# Nanobody mutations against Lotus japonicus ribosomal protein L18e/L15P

The target was the ribosomal protein L18e/L15P domain-containing protein of Lotus japonicus, possibly a single domain of it.

Target sequence: MTLMKRYVLRLFTSLKYITANVVDRNNGRIVATSSTVEHAMKESLECGRSCNAKAAAIVGEVLARRLKVEGLNEGEGRGIHVNVKKEVEKKGFKNQTKIWAVVNALKNNGVKLVLDDEDDTNSSWPNS

Starting nanobody, numbered sequentially rather than by an antibody scheme: EVQLQESGGGLVQAGGSLRLSCAASGSTSSIRSMGWYRQAPGKQREVVAVITRGGFPLYVDSVKGRFTISRDNAKNTVYLQMNSLKPEDTAVYYCNVVLRDRGYSEEWGKGTLVTVSS

This is the structural model for those sequences.
Amino acid sequence: MTLMKRYVLRLFTSLKYITANVVDRNNGRIVATSSTVEHAMKESLECGRSCNAKAAAIVGEVLARRLKVEGLNEGEGRGIHVNVKKEVEKKGFKNQTKIWAVVNALKNNGVKLVLDDEDDTNSSWPNS
Amino acid sequence: EVQLQESGGGLVQAGGSLRLSCAASGSTSSIRSMGWYRQAPGKQREVVAVITRGGFPLYVDSVKGRFTISRDNAKNTVYLQMNSLKPEDTAVYYCNVVLRDRGYSEEWGKGTLVTVSS
Repeated sequence: MTLMKRYVLRLFTSLKYITANVVDRNNGRIVATSSTVEHAMKESLECGRSCNAKAAAIVGEVLARRLKVEGLNEGEGRGIHVNVKKEVEKKGFKNQTKIWAVVNALKNNGVKLVLDDEDDTNSSWPNS
Repeated sequence: EVQLQESGGGLVQAGGSLRLSCAASGSTSSIRSMGWYRQAPGKQREVVAVITRGGFPLYVDSVKGRFTISRDNAKNTVYLQMNSLKPEDTAVYYCNVVLRDRGYSEEWGKGTLVTVSS
């Protein structure tokens, strides 16, 4: 059984926090996580109760480091996939800046991040 | 197996406009999302705009209302219309495509320089 999108990035954002998870779709487990609610990250974030693009970038940088430790920064050659349309639509337009901050941080820190809006439930390819 | 040819860069005064084009050739049926990234001197590459295969455009906040991304799927070409240019828009602009063949990959253009003078 082969999943074309094995490792996927899921973002959870609010006014109070940003959490970024990489999920292995083969078993449903989170293989790496980064969140503004972590104690060590709170000291780096001087924004109080709000999260902004700087906080999102730090979340992305920490996640990139953790992916490298796990040997998963390139998703075993498949990349780590994010459906950017779904992330923007489900989290509202206000979170787009945070999403891009995470994306830029990951891509600039050695993560093979693949942006697409296609579901990977089947391997069918629609013609133009 | 996809080749990208960028055009439209150049020198322009602040407040001016440029239109970037990026034509893809080769195994173009595998193209999914297309986009533009930029890298200013001394800075890391950052996303500017992405357009999905279905035509859903996404922009960073710094260019919203000034830049418009579009694509012509019949020509396998992505465009970036850049209006109200500012000196901070000065960068090398790179075309990017996501490919789906047997797996997922990316291809990058060589970049086109945009210089905005004050």

All structures and binding outcomes here are computed predictions, with no measurements behind them.

## F56T and L58F

Both mutations fell in the binder's CDR2, where F56 lay against the target's K85 and L58 against its V84, V88 and W100. Due to the pair, the predicted interaction was severely undermined. The variant could not be placed reliably on the target. Reshaping two hydrophobic side chains may have spoiled the fit, though their effects could not be separated.

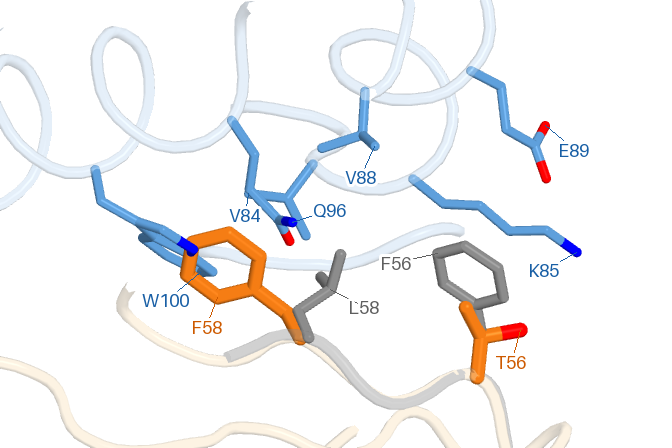
L58F and F56T, laid onto the parent's pose near target V84, K85, V88 and W100, with old side chains gray, new ones orange and target residues blue. Throughout, dashed lines are the polar contacts of just the one model drawn; the text goes by what most predictions agree on, which may be fewer bonds.

## Y59V and R100K

The backbone of Y59, in CDR2, hydrogen-bonded to the target's W100. The binder's R100, in CDR3, touched target M4 and W125 and formed a salt bridge with E118. The variant's predicted grip was far looser than before, and no dependable binding mode emerged. Lysine keeps the charge but lacks arginine's flat, multi-donor head, which may have mattered, although Y59V could equally have been responsible.

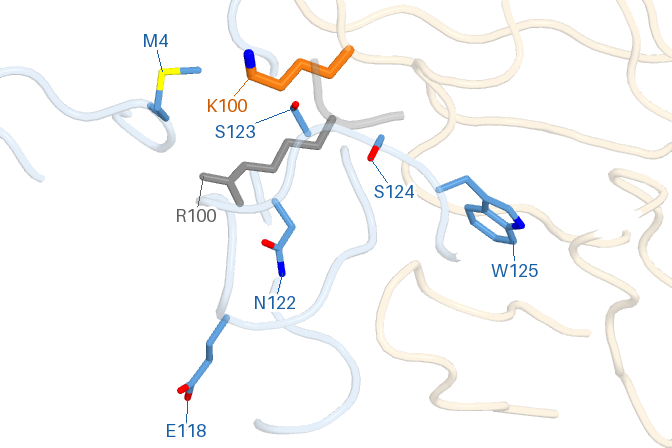
R100K near target M4, E118 and W125.

## S30G and R32T

In CDR1, S30 had no lasting contact with the target, while R32 formed salt bridges with its D116 and E118. The pair was likely a setback. Neither new residue engaged the target, and a new hydrogen bond from the backbone of binder G103 to target K112 did not compensate. Losing the positive charge beside an acidic loop was the most plausible cause.

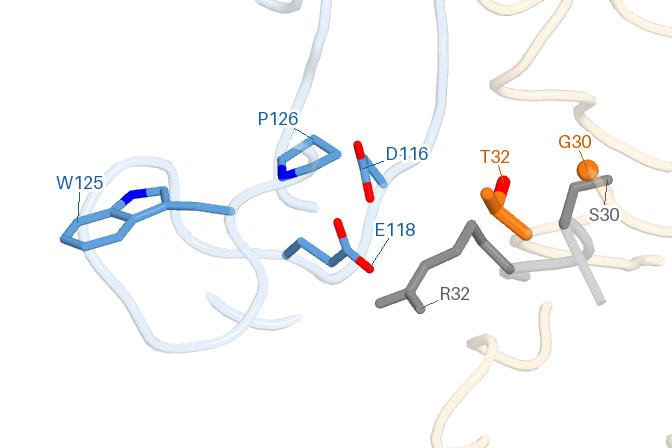
R32T and S30G near target D116, E118 and W125.

## L58F

This variant changed only L58, the CDR2 leucine resting on the target's V84, V88 and W100. Due to L58F, the modelled interaction was badly undermined, leaving no trustworthy complex. The mutation was therefore sufficient to account for the earlier result with F56T. The ring may have fitted poorly in this particular parent sequence, but there were no contacts to confirm that.

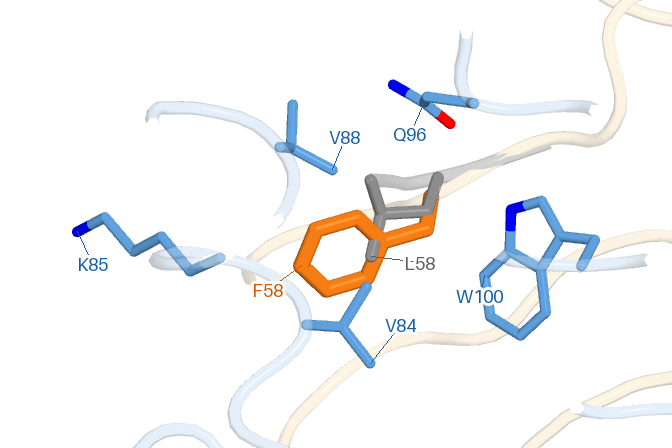
L58F near target V84, V88 and W100.

## R32I and T52R

The binder's R32 paired with target D116 and E118, and T52 in CDR2 touched and hydrogen-bonded to target D117. The variant's expected grip was much looser than before, with no convincing placement. An arginine at position 52 evidently did not stand in for the one removed, perhaps because this acidic loop requires particular geometry as well as opposite charge.

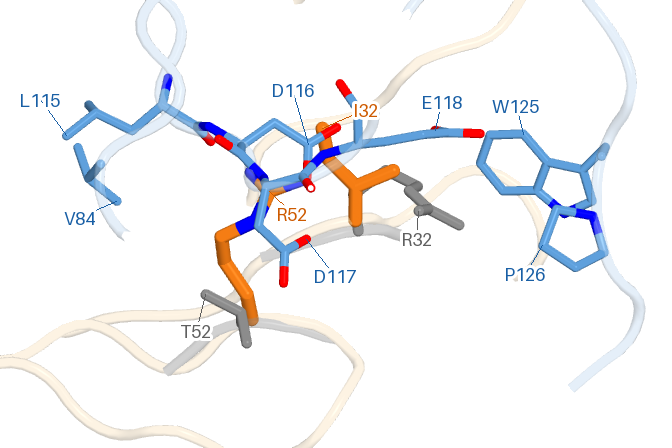
T52R and R32I, laid onto the parent's pose near target D116, D117 and E118.

## S33N and L58D

S33, in CDR1, hydrogen-bonded to the backbone of target L115, and the binder's L58 covered target V84, V88 and W100. Together the mutations were likely a major setback, and no reliable complex was obtained. Burying aspartate against valine and tryptophan would cost it hydration without supplying a counter-charge, although S33N may also have contributed.

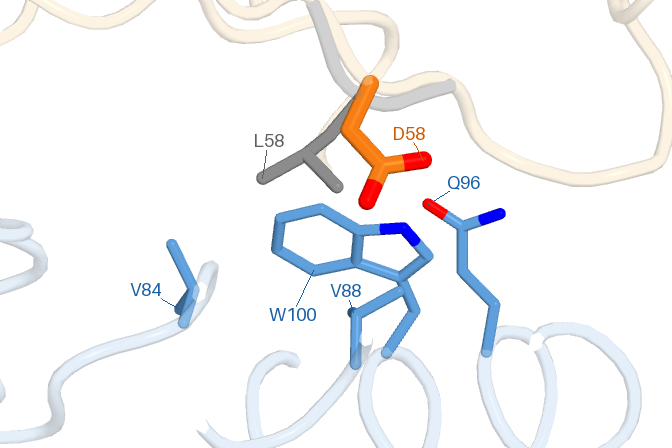
L58D, laid onto the parent's pose near target V84, V88 and W100.

## L99S and R102E

In CDR3, L99 made no persistent target contact and R102 only grazed the target's M4. Due to these mutations, the predicted interaction was reinforced, and the variant became the parent sequence.

S99 stayed clear of the target, while E102 brushed its R78, where an acid should be more welcome than another arginine. The binder also settled differently. Its R32, T52 and F56 gained contact with target V114, D116 and D117 respectively, while the R32–E118, S33–L115 and L58–V88 binder–target contacts disappeared. Neither mutation could be credited alone.

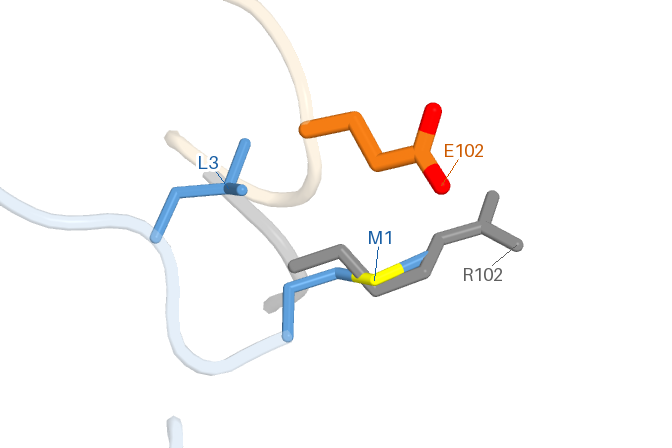
R102E with target M1 and L3.

## L58Y and V98T

The binder's L58 now sat against target V84 and W100, and V98 in CDR3 against target V114. The variant's predicted grip was looser than before. Y58 added target V88 and Q96, and T98 kept V114, but binder F56 lost target K85 and D117, and binder R32 lost V114. Those losses may have outweighed the gains, which included a restored bond from binder S33 to the target's L115 backbone.

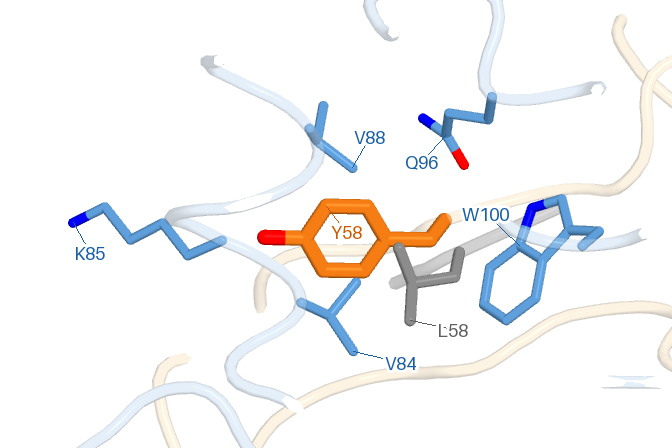
L58Y near target V84, V88, Q96 and W100.

## V98T

Here the only mutation was at binder V98, which leaned on the target's V114. V98T was likely a setback. The threonine merely skimmed target K107 and L113, although binder R32 recovered its salt bridge with E118. Threonine resembles valine in shape but carries a hydroxyl, and in this pose it apparently gave up a hydrophobic contact without finding a hydrogen-bond partner.

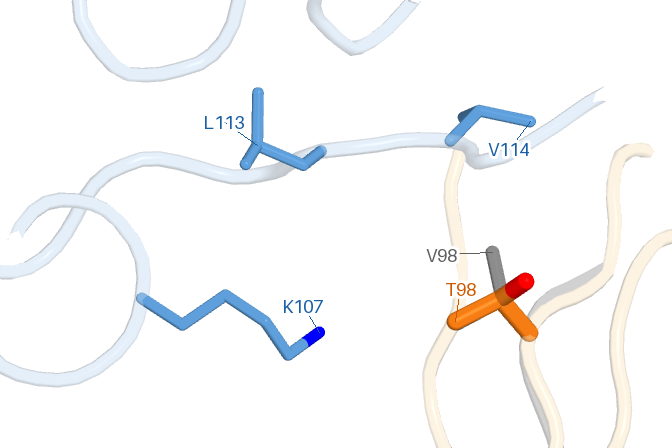
V98T near target K107, L113 and V114.

## P57I

P57 lay in CDR2 between the binder's F56 and L58 and had no stable contact with the target. Due to P57I, the computed interaction was reinforced, and the mutation joined L99S and R102E in the parent sequence. I57 did not engage the target either, and the one gain, binder R100 against target M4, hardly explained the result. Removing proline's backbone constraint may have let its neighbours settle better.

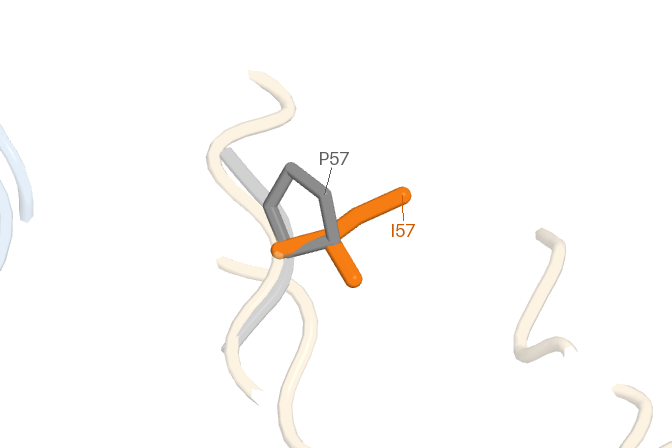
P57I, with no target residue close enough to be drawn.

## R32L

In this parent sequence, binder R32 rested on target V114 and lay near the similarly charged K5. The R32L variant's modelled grip was far looser than before. Leucine made only glancing contact with target V114, L115 and E118, and binder R100 lost hydrogen bonds to the backbones of target M4 and R78. This isolated mutation suggested that arginine's reach and charge beside the acidic loop outweighed any repulsion from K5.

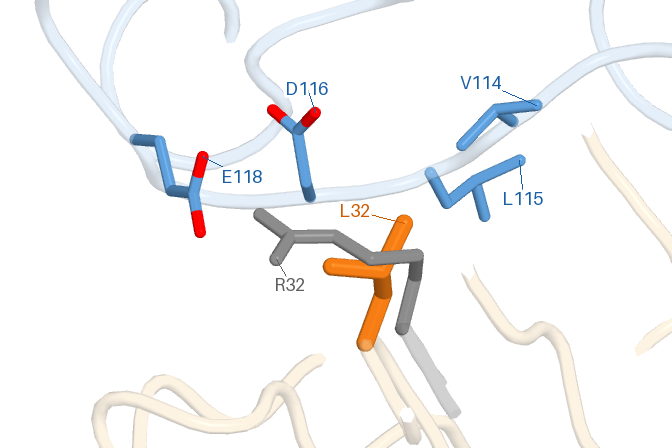
R32L near target V114, L115, D116 and E118.

## F56Q and Y104H

The binder's F56 spanned target V84, K85, V88 and D117. Its Y104, in CDR3, lay across target R78, G79 and K112 through V114, with a main-chain hydrogen bond to G77. The pair was likely a large setback, and the modelling yielded no credible complex. Both mutations replaced broad aromatic side chains with more polar ones, probably weakening two separate patches at once.

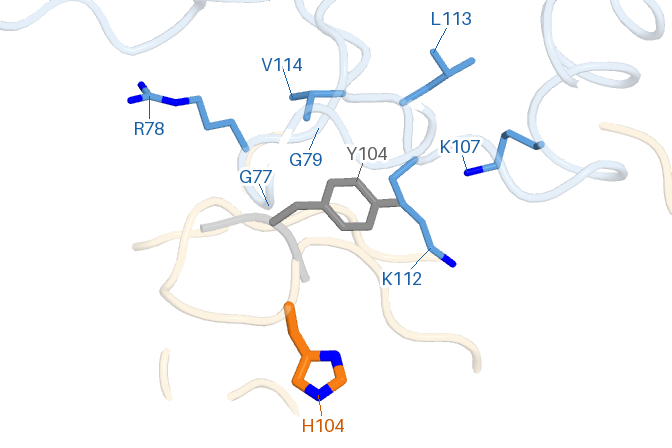
Y104H, laid onto the parent's pose near target G77, R78, K112 and V114.

## L58I

The binder's L58 touched target V84 and W100. With L58I, the predicted interaction was essentially undisturbed, and the parent sequence was retained. Isoleucine kept both contacts, although binder V50 lost touch with W100. Similar size and hydrophobicity presumably made the two side chains nearly interchangeable here.

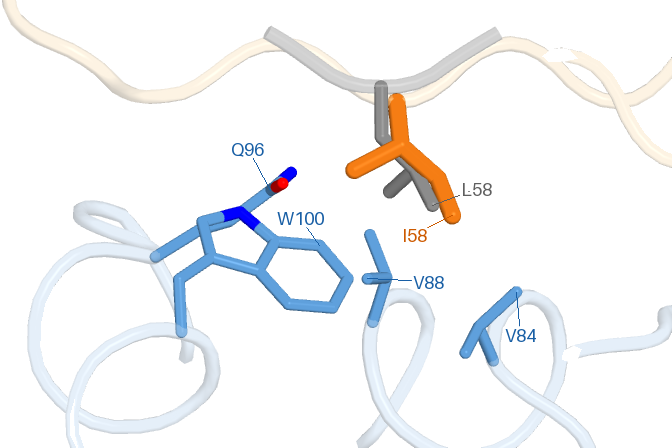
L58I near target V84, V88 and W100.

## Y59F and Y104S

The backbone of binder Y59 hydrogen-bonded to target Q96 and W100, while Y104 covered the target's G77–G79 loop and K112–V114 strand. The variant's expected grip was much looser than before. F59 kept only the Q96 bond. S104 formed hydrogen bonds along the loop and to K112 but no longer covered the strand, and binder R100 moved off target R78. Small polar contacts seemingly could not replace the ring's surface, though Y59F may have shared the cost.

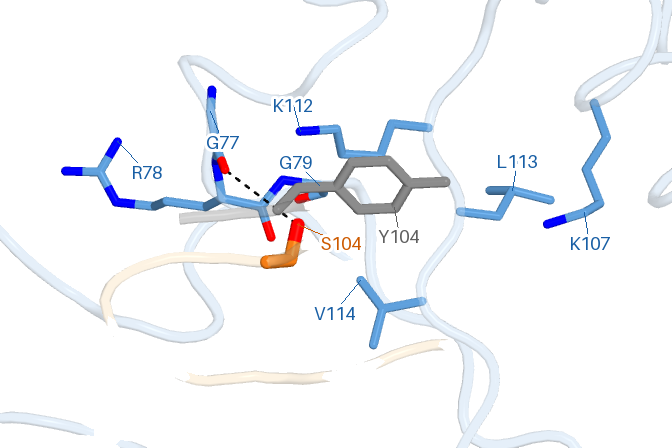
Y104S near target G77, R78, G79, K112 and V114.

## S33Q and L58I

Binder S33 was only lightly in touch with target L115, and L58 met target V84 and W100. The combination was likely a setback. I58 preserved its contacts, and Q33 lay against L115 and hydrogen-bonded to its backbone, but binder T52 no longer nestled against target D117. Since L58I alone had been neutral, the longer glutamine was the probable cause, perhaps by displacing the neighbouring CDR2.

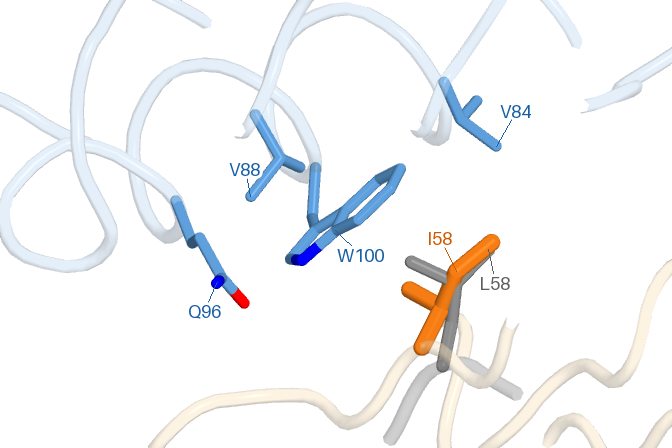
L58I near target V84, Q96 and W100.

## N96M and V98D

In CDR3, N96 grazed the target's K107 and V98 rested on its V114. Due to the two mutations, the predicted interaction was strongly undermined. M96 remained marginal, while D98 left V114 for a salt bridge with K107, and binder R100 lost its contacts with target R78. The bridge probably did not repay the cost of putting a charge beside a hydrophobic strand, though V98D was not tested alone.

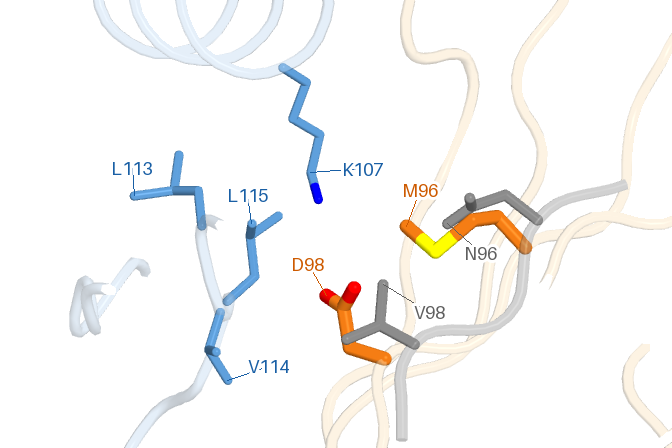
V98D and N96M near target K107, L113 and V114.

## G54D and L58I

In CDR2, G54 sat at the edge of contact with target D117, and L58 lay on target V84 and W100. The variant's computed grip was far looser than before. I58 behaved as it had alone, whereas D54 brought a negative charge next to D117. Repulsion from the acidic loop, possibly compounded by losing glycine's flexibility, was the likely reason.

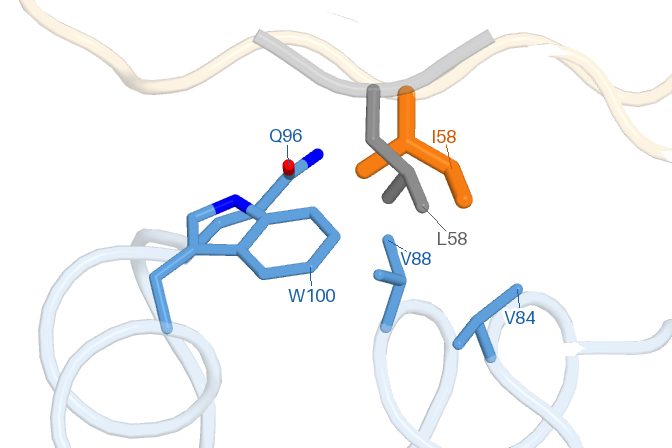
L58I beside target V84, V88 and W100.

## L58Y and V98T with I57 present

This pair returned in a parent sequence that now carried P57I. Binder L58 touched target V84 and W100, and V98 touched target V114. The pair was likely an improvement, and both mutations were kept.

Y58 lay against target Q96 and W100. T98 contacted L113 and V114 and this time hydrogen-bonded to the L115 backbone. Binder S33 also bonded to that backbone and R32 settled against target D116, while binder Q44 and V50 lost contact with target N108 and L115 respectively. Only P57I distinguished this variant from the earlier L58Y and V98T variant, so it may have permitted a pose that satisfied the threonine hydroxyl.

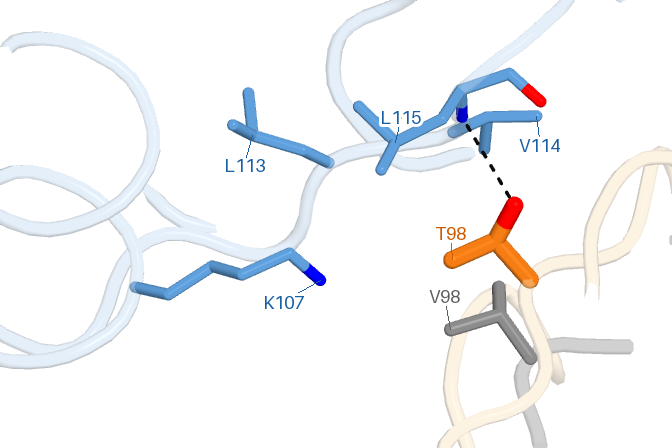
V98T near target L113, V114 and L115.

## The resulting design and what the target wants

The best design carried P57I, L58Y, V98T, L99S and R102E. It was predicted to bind far better than the starting nanobody, with a confidently modelled interface.

Final sequence: EVQLQESGGGLVQAGGSLRLSCAASGSTSSIRSMGWYRQAPGKQREVVAVITRGGFIYYVDSVKGRFTISRDNAKNTVYLQMNSLKPEDTAVYYCNVTSRDEGYSEEWGKGTLVTVSS

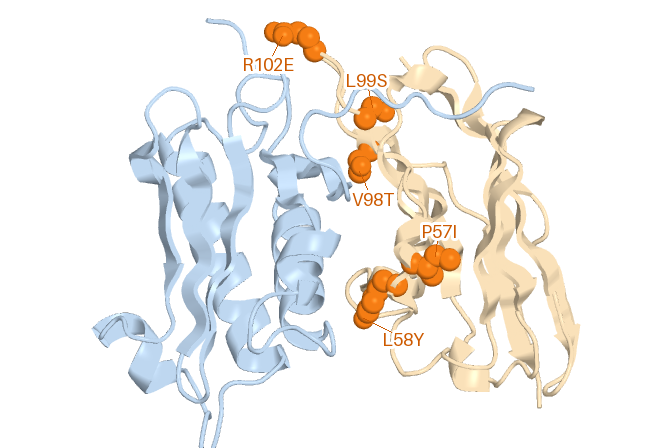
The final complex, with the target pale blue, the binder pale orange and side chains that differ from the start as orange spheres.

The predictions favored positive charge and small neutral residues against the target's acidic D116–D120 loop. Binder R32 bridged to D116 and E118, binder R100 bridged to D116 and D120, and T52 and G54 hydrogen-bonded to D117. Every variant that replaced R32 fared worse, as did the one with an acid at position 54. Acids instead suited the target's R78 and K107, which paired with binder E102 and E106.

On the target's helices, the models favored hydrophobic cover: binder F56 over V84, K85 and V88, and V47, V50 and Y58 around W100. Position 58 accepted leucine or isoleucine, and tyrosine helped only in combination with I57 and T98. The variants with phenylalanine or aspartate there, both made early, fared badly.

Along the target's L113–L115 strand, the predictions favored compact side chains able to bond to its backbone, namely binder S33 and, in the right context, T98. Variants with larger amides at 33 or aspartate at 98 lost ground. Target W125 was enclosed by binder I31, M34, R53, R71 and N73, a patch never mutated. Binder Y104 also seemed worth keeping, although it was only changed in pairs and was not among the final contacts. Overall, the predictions favored preserving the binder's R32, R100 and aromatic cover, and keeping acids away from the target's D117 and its hydrophobic patches.